Substitutions in a minibinder against an SCP2 domain-containing protein

The target is an SCP2 domain-containing protein from unclassified Chloroflexota.

Target sequence: MPYFRDTAHFYETVGALMDRAKNDPHVGPKIAKSGLIIQFQYHKPEAVTTINAKDKPSQPGTFLDIIHGPTALKPDIEMSMEADTANLFWNKKINLAAAIAKGQIKIKGSLPKVLALLPAIEPLYTQYRALLKEKGYEDLIVK

Starting binder sequence: DEEEEEESEETKQERALARELLRQFAKENGLTEAEVKRFEKAIDGANKEELKAVMAAFEREMQ

Folding the sequences together gives this model.
Amino acid sequence: MPYFRDTAHFYETVGALMDRAKNDPHVGPKIAKSGLIIQFQYHKPEAVTTINAKDKPSQPGTFLDIIHGPTALKPDIEMSMEADTANLFWNKKINLAAAIAKGQIKIKGSLPKVLALLPAIEPLYTQYRALLKEKGYEDLIVK
Amino acid sequence: DEEEEEESEETKQERALARELLRQFAKENGLTEAEVKRFEKAIDGANKEELKAVMAAFEREMQ
Repeated sequence: MPYFRDTAHFYETVGALMDRAKNDPHVGPKIAKSGLIIQFQYHKPEAVTTINAKDKPSQPGTFLDIIHGPTALKPDIEMSMEADTANLFWNKKINLAAAIAKGQIKIKGSLPKVLALLPAIEPLYTQYRALLKEKGYEDLIVK
Repeated sequence: DEEEEEESEETKQERALARELLRQFAKENGLTEAEVKRFEKAIDGANKEELKAVMAAFEREMQ
């Protein structure tokens, strides 16, 4: 059974986690340092989230911009996967390099730059679990 | 015959190490030739910092 009911449900969970990274003082600067536009393309349900770490953030006090849905931005890196794969990743059930190699996560752009971000996002794993509990979506927690 | 080859030599050593780690990673994860080739292309185009990141990712993921 798929984890996500619809696109809104996905944005409220995985999307909201990305929204938190925008202001996170540990995660945000490290992602911003990449200088990249990274677009995540999700399927089943369909969703798109774009990180803009290349341009100056549009809001004071943020390290980067997060855009959900269609955008005119041209990404440096595109990552595509099923939405369920994203849930498993944030539950630490997926080895990123192996998932990329096996095609569960498809990358257009620099693989080394994607892999280099793994240490930067480490704090988000705990934040994802906390976010799911706060919003009453404990059924998305995978043990 | 320029000095760029000196930097390239250090990068060549890092690249060779990254390729060796890729071979080990591929064996442990049962990667196909096409899958390995994709990573080899990424390694061939990577600079020193990127190679370090790739190697660290392989080591972290292999346990």

All structures and binding outcomes described here are computational estimates, and none has been measured in an experiment.

The first design makes the substitution A53→V in helix 3 of the binder and is predicted to boost binding. Alanine touches only target A116, whereas valine also reaches target P112 and L115. Elsewhere, binder L31 and E35 come against target K102, binder F39 meets target A97, and binder A42 loses contact with target P112. The branched side chain probably covers this nonpolar patch more fully than a methyl group can. This design becomes the current lead.

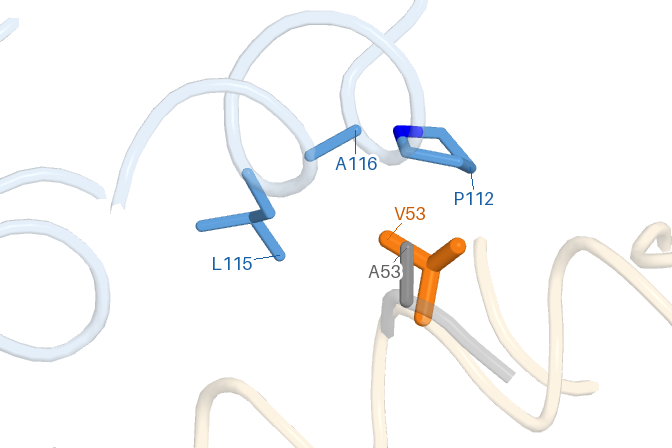
The A53→V substitution beside target P112, L115 and A116, with the old side chain in gray, the new one in orange and target residues in blue. Dashes in these pictures mark polar contacts in a single prediction; the text follows the consensus of the predictions, so the two can differ.

Combining E50→V and E61→Y, both in helix 3, is predicted to diminish binding sharply. In the current lead, binder E50 rests on target P112, while binder E61 lies against target N95, L96 and A97 and hydrogen-bonds to the backbone of L96 and A97. The variant cannot be placed reliably on the target, so its contacts are unknown. A tyrosine ring may fit poorly where the carboxylate sat, but either substitution could be responsible. Neither is kept.

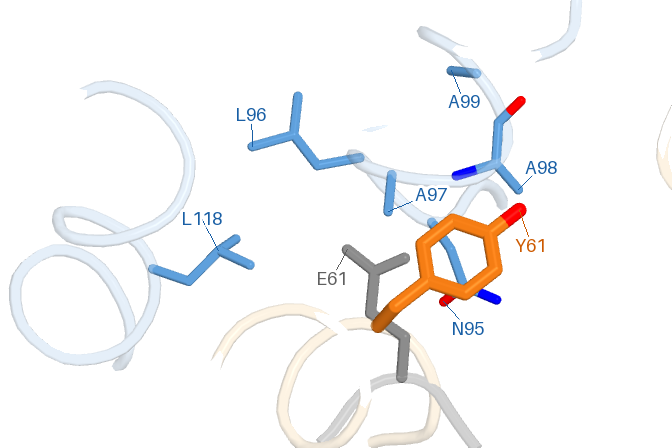
E61→Y overlaid on the earlier design's pose, with target N95 to A99 and L118.

For R60→I with E61→H, the predicted effect is strongly negative. Binder R60, late in helix 3, lies against target P119 and forms a salt bridge with target E122. Isoleucine cannot make that charge pair, and histidine is unlikely to reproduce the way glutamate engages the target backbone at L96 and A97. No dependable model of the complex emerges to show which loss matters more, and the current lead stands.

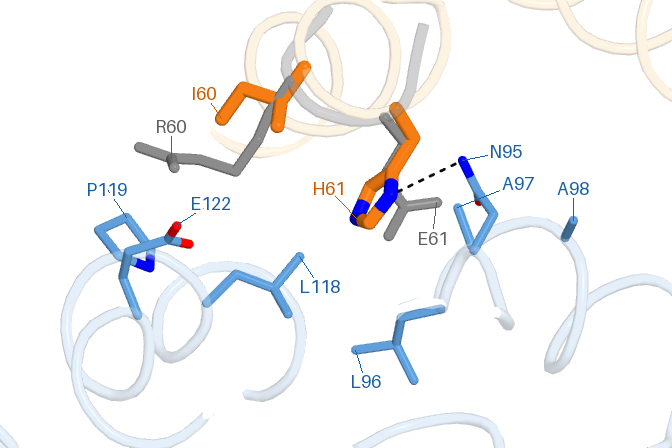
R60→I and E61→H near target N95 to A98, L118, P119 and E122.

On its own, R60→H is predicted to diminish binding. Histidine is shorter than arginine and mostly uncharged at neutral pH, so it is probably less able to stretch past target P119 and pair with target E122. This remains an inference, because the bound arrangement of the variant is uncertain. Arginine is retained.

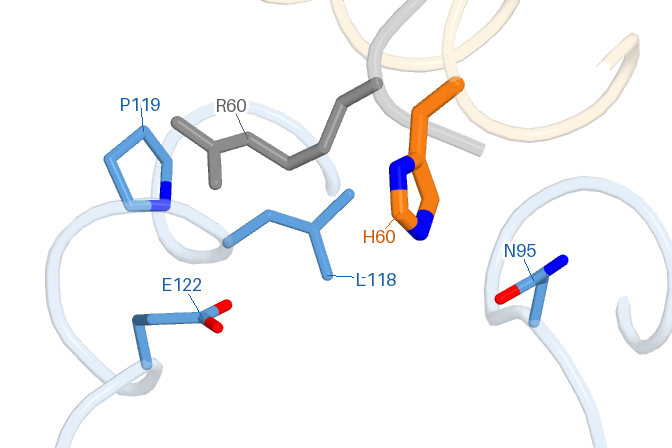
R60→H with target N95, L118, P119 and E122.

The substitution L31→V, in the loop between binder helices 1 and 2, has a large negative predicted effect. Leucine here leans on target A101 and K102, and with valine the binder has no well-defined position on the target. Both residues are nonpolar, which suggests that reach or shape matters: valine is shorter and branches closer to the backbone. The design is set aside.

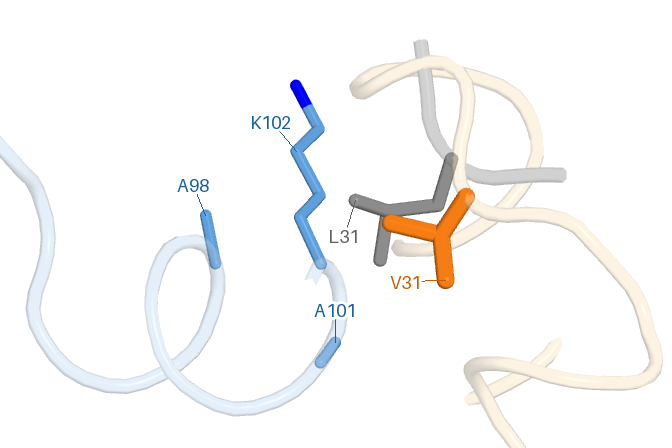
L31→V beside target A98, A101 and K102.

A design carrying V54→I in helix 3 is predicted to boost binding. Isoleucine touches target P112 just as valine does, and the new contact appears further along the helix, where binder R60 meets target L118. The extra carbon may fill space more snugly or subtly adjust how the helix sits, although the contacts at position 54 do not explain the gain. The current lead now contains V53 and I54.

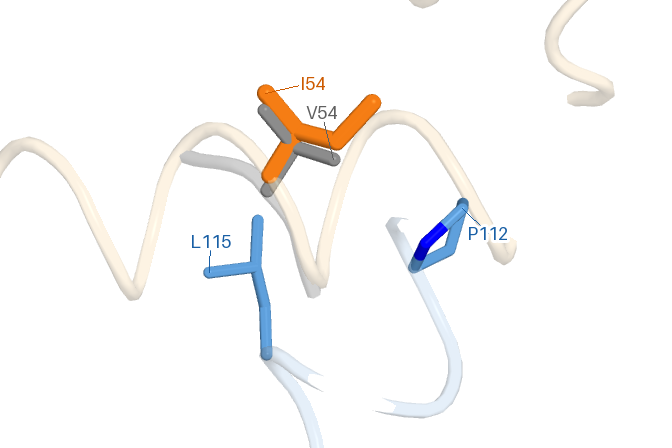
V54→I next to target P112 and L115.

Pairing V53→I with E61→L leaves predicted binding about the same. Binder I53 covers target P112, L115 and A116, as valine does. At position 61, leucine gives up the glutamate's hydrogen bonds to the backbone of target L96, A97 and A98. It instead nestles against target N95, A97 and L118, and its own backbone hydrogen-bonds to N95. Binder F25 picks up target N95 and binder F39 picks up target I100, while binder R60 leaves target L118. Nonpolar contact may be offsetting the lost polar bonds. With no net gain, the pair is not carried forward.

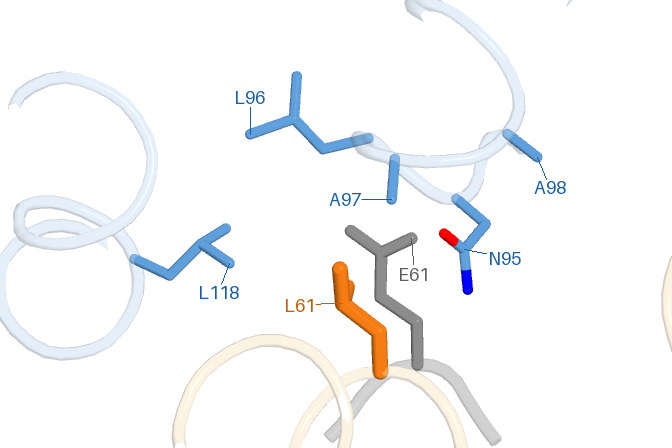
E61→L among target N95 to A98 and L118.

With E61→N, binding is predicted to diminish greatly. Asparagine keeps only a contact with target N95. The contacts with target L96 and A97 disappear, as do the hydrogen bonds to the target backbone from L96 to A98, and binder R60 no longer touches target L118. Backbone NH groups at the start of a helix are good partners for a carboxylate. The shorter, neutral asparagine apparently cannot take over that role, and it offers little nonpolar surface in exchange. Glutamate stays.

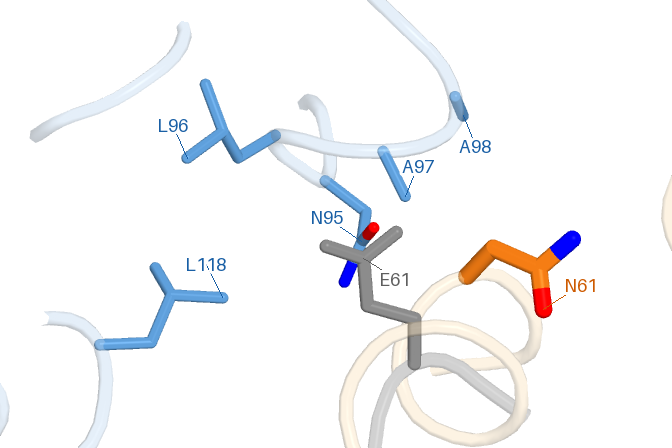
E61→N with target N95 to A98 and L118.

In helix 1, F25→I has a strongly negative predicted effect. The phenylalanine ring lies over target A97 and A98, whereas isoleucine only grazes target N95 and A98. The surrounding contacts shift as well: binder L31 trades target A101 for A98, binder N29 meets target N95, binder F39 meets target I100, and binder E61 loses its hydrogen bond to the backbone of target A98. Alanines protrude very little, so a long, flat ring probably covers them better than a compact branched group. The substitution is dropped.

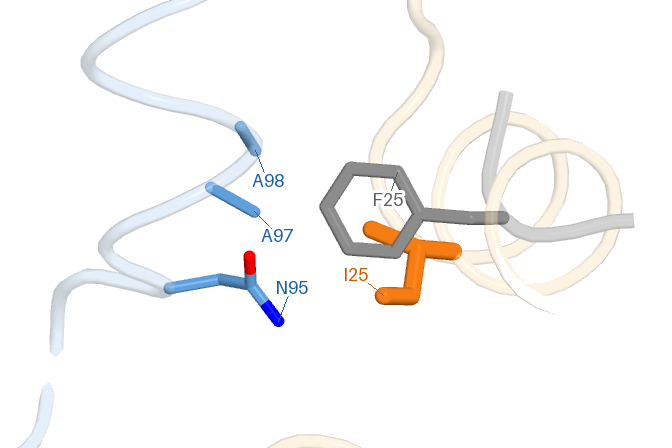
F25→I facing target N95, A97 and A98.

The V53→M design is predicted to diminish binding. Methionine still touches target P112 and A116 but misses L115. Binder F58 gains target A97, and binder E61 gains target L118 while losing its bond to the backbone of target A98. A plausible reading is that this site suits a side chain branched near the backbone, since valine and isoleucine both reach L115 while alanine and the long, flexible methionine do not. V53 remains in the current lead.

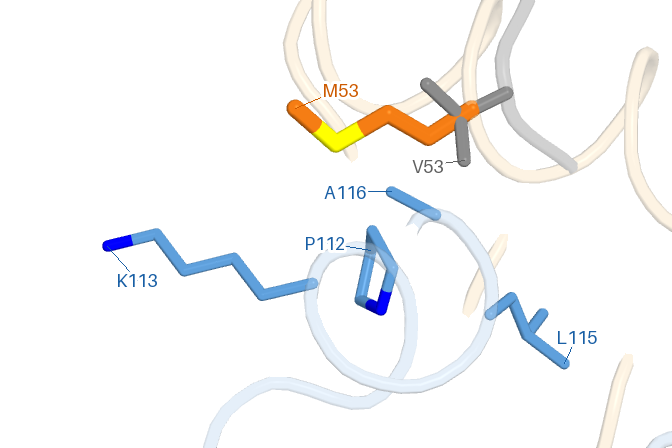
V53→M beside target P112, K113, L115 and A116.

Introducing F39→L and A42→V together in helix 2 has a positive predicted effect. Binder F39 spans target A97, A101 and L111, and the smaller leucine touches only A101. Binder A42 merely brushes target L111, whereas valine sits against both L111 and P112. Around them, binder N29 gains a hydrogen bond to target N95, binder L31 moves from target A101 to A98, and binder F58 reaches target A97. Binder E61 loses its packing against target A97 and its bond to the A98 backbone. Shifting bulk from position 39 to 42 may seat the helix better, but the two contributions cannot be separated. Both enter the current lead.

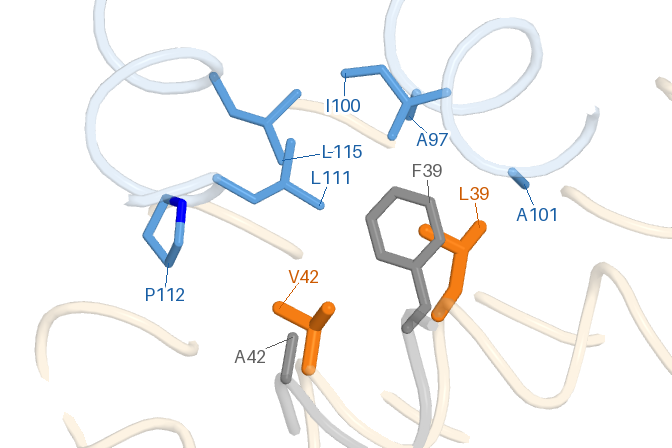
F39→L and A42→V with target A97, I100, A101, L111, P112 and L115.

A design with E35→G and E61→L is predicted to diminish binding severely. Binder E35, in helix 2, lies along target A101 and K102, where its negative charge may complement the lysine. Binder E61 now contacts target N95, L96 and L118 and hydrogen-bonds to the backbone of L96 and A97. Glycine removes the side chain at position 35 and tends to destabilize helices, while leucine removes the carboxylate at 61. The variant yields no trustworthy bound structure and is discarded.

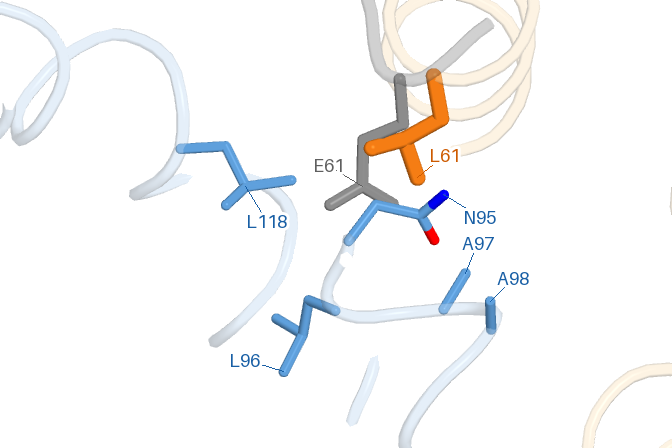
The E61→L substitution of this pair, near target N95 to A98 and L118.

When E61→L is made alone on the same lead, the predicted effect is roughly neutral. Leucine preserves the hydrogen bond from the binder backbone to target N95 and the contacts with target N95 and L118. It touches target A97 in place of L96 and forfeits the side-chain hydrogen bonds. Binder F25 gains target N95, binder L31 regains target A101, and binder F58 loses target A97. Because leucine is tolerated here, the preceding loss points to E35→G, either by itself or in combination with L61. The current lead keeps E61.

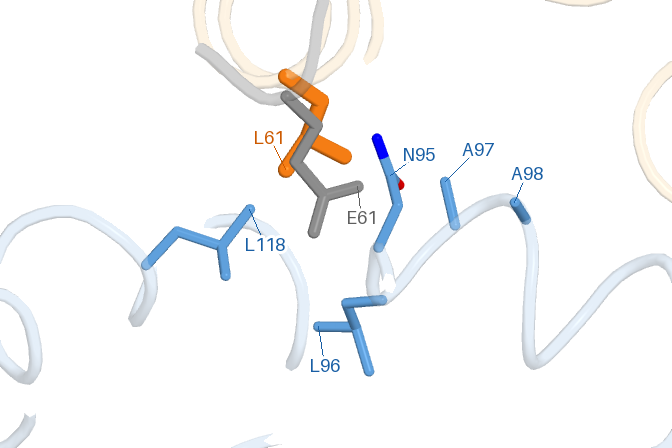
E61→L as a single substitution, with target N95 to A98 and L118.

The predicted effect of E50→L with E61→P is large and negative. The original binder residues contact opposite ends of the site, E50 at target P112 and E61 around target N95, and the variant has no credible docked position. Proline lacks the carboxylate and usually disrupts a helix, which makes it a likely cause, although a cost from L50 cannot be excluded. Neither substitution is adopted.

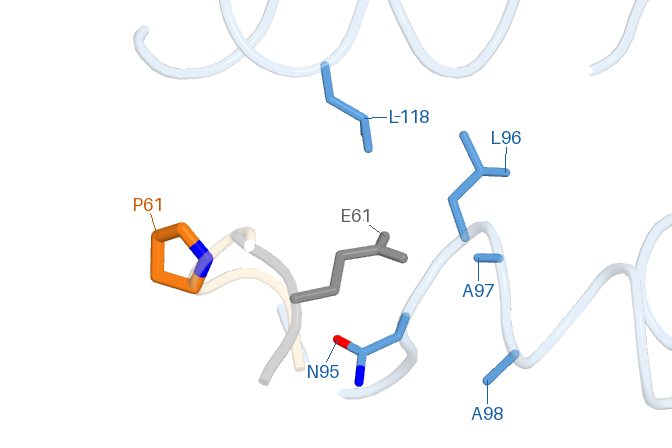
E61→P superimposed on the earlier design's pose, with target N95 to A98 and L118.

Together, L31→I and V53→L are predicted to diminish binding markedly. In the current lead, binder L31 touches target A98 and K102, and binder V53 covers target P112, L115 and A116. The model is too uncertain to assign new contacts. Isoleucine, like the valine tried at 31, branches at the β-carbon, while leucine, like the methionine tried at 53, lacks that branch. Each may therefore be a poor shape for its site, though this design isolates neither. The current lead is unchanged.

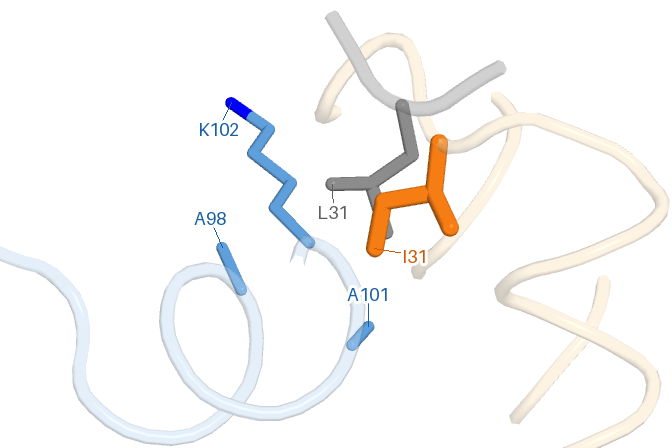
L31→I beside target A98, A101 and K102.

For R38→M with A57→G, the prediction is a steep drop in binding. Binder R38, in helix 2, hydrogen-bonds to the backbone of target A101, and binder A57, in helix 3, sets its methyl group against target L115. The methionine side chain cannot donate that bond, and glycine both removes the methyl group and may loosen the helix. Either could account for the result, as the variant's placement is unresolved. R38 and A57 are retained.

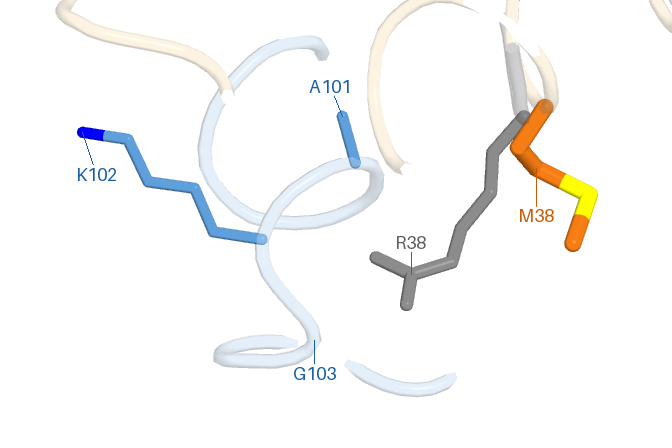
R38→M overlaid on the earlier design's pose, with target A101, K102 and G103.

The combination of F25→Y in helix 1 and D44→A in helix 2 is predicted to boost binding. Tyrosine keeps the ring over target A97 and A98 and adds a hydrogen bond to the A98 backbone. Binder position 44 makes no persistent contact with the target as either aspartate or alanine. The new bond is an attractive explanation, but alanine also favors a helix more than aspartate does, and neither substitution is tested alone. Both join the current lead.

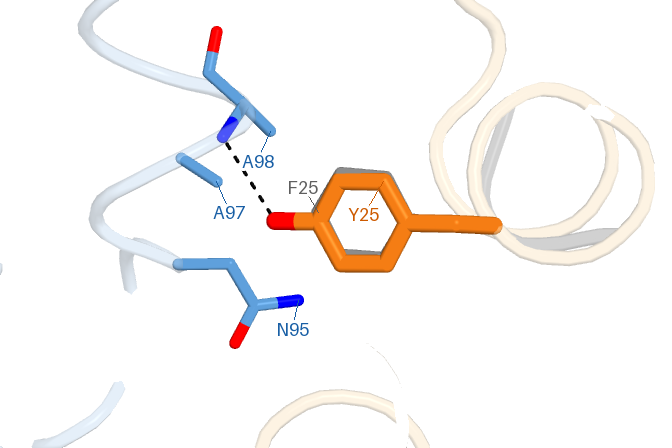
F25→Y facing target N95, A97 and A98.

Applied to this updated lead, E61→L has a strongly negative predicted effect. Glutamate still contacts target N95, L96 and L118 and bonds to the backbone of L96 and A97, but the leucine variant now lacks a reliable binding mode. The glutamate's contacts do not explain why a previously neutral substitution is costly here. One possibility is that leucine depended on a small adjustment of binder F25, which gained target N95 in both neutral designs, and that the hydrogen-bonded Y25 cannot adjust in the same way. E61 is kept.

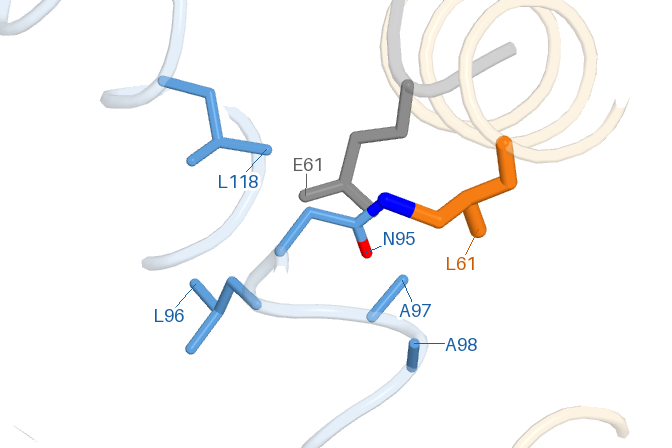
E61→L in the binder carrying Y25 and A44, with target N95 to A98 and L118.

The best design overall carries F25→Y, F39→L, A42→V, D44→A, A53→V and V54→I. It is predicted to bind far better than the starting binder, and its interface is modelled with confidence.

Final binder sequence: DEEEEEESEETKQERALARELLRQYAKENGLTEAEVKRLEKVIAGANKEELKVIMAAFEREMQ

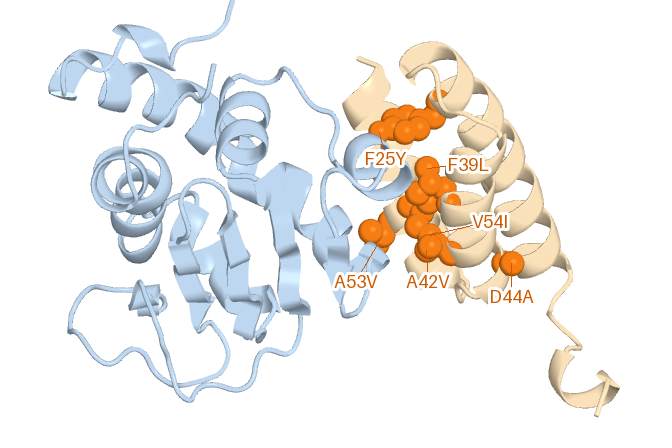
The whole final complex, with the target in pale blue, the binder in pale orange and the side chains that differ from the start as orange spheres.

The predictions favor a binder that covers the target's nonpolar patch at L111, P112, L115 and A116 with compact aliphatic side chains: valine at binder position 53, isoleucine at 54, alanine at 57, and valine at 42 paired with leucine at 39. Along the target stretch from N95 to K102, they favor an aromatic ring at binder position 25 and leucine at 31, with the best result coming from tyrosine at 25 alongside alanine at 44. Polar groups anchor the margins. Binder E61 engages the backbone of target L96 and A97, binder R60 pairs with target E122, and binder N29, E35 and R38 meet target N95, K102 and A101, respectively.

The predictions argue against isoleucine at binder position 25, valine at 31, methionine at 53, histidine at 60 and asparagine at 61. Glycine at 35 or 57, methionine at 38, nonpolar residues at 50, isoleucine at 31 with leucine at 53, and tyrosine, histidine or proline at 61 also fare poorly, although only paired substitutions support these cautions. Leucine at 61 is at best neutral and depends on the rest of the binder, so glutamate is the favored choice there.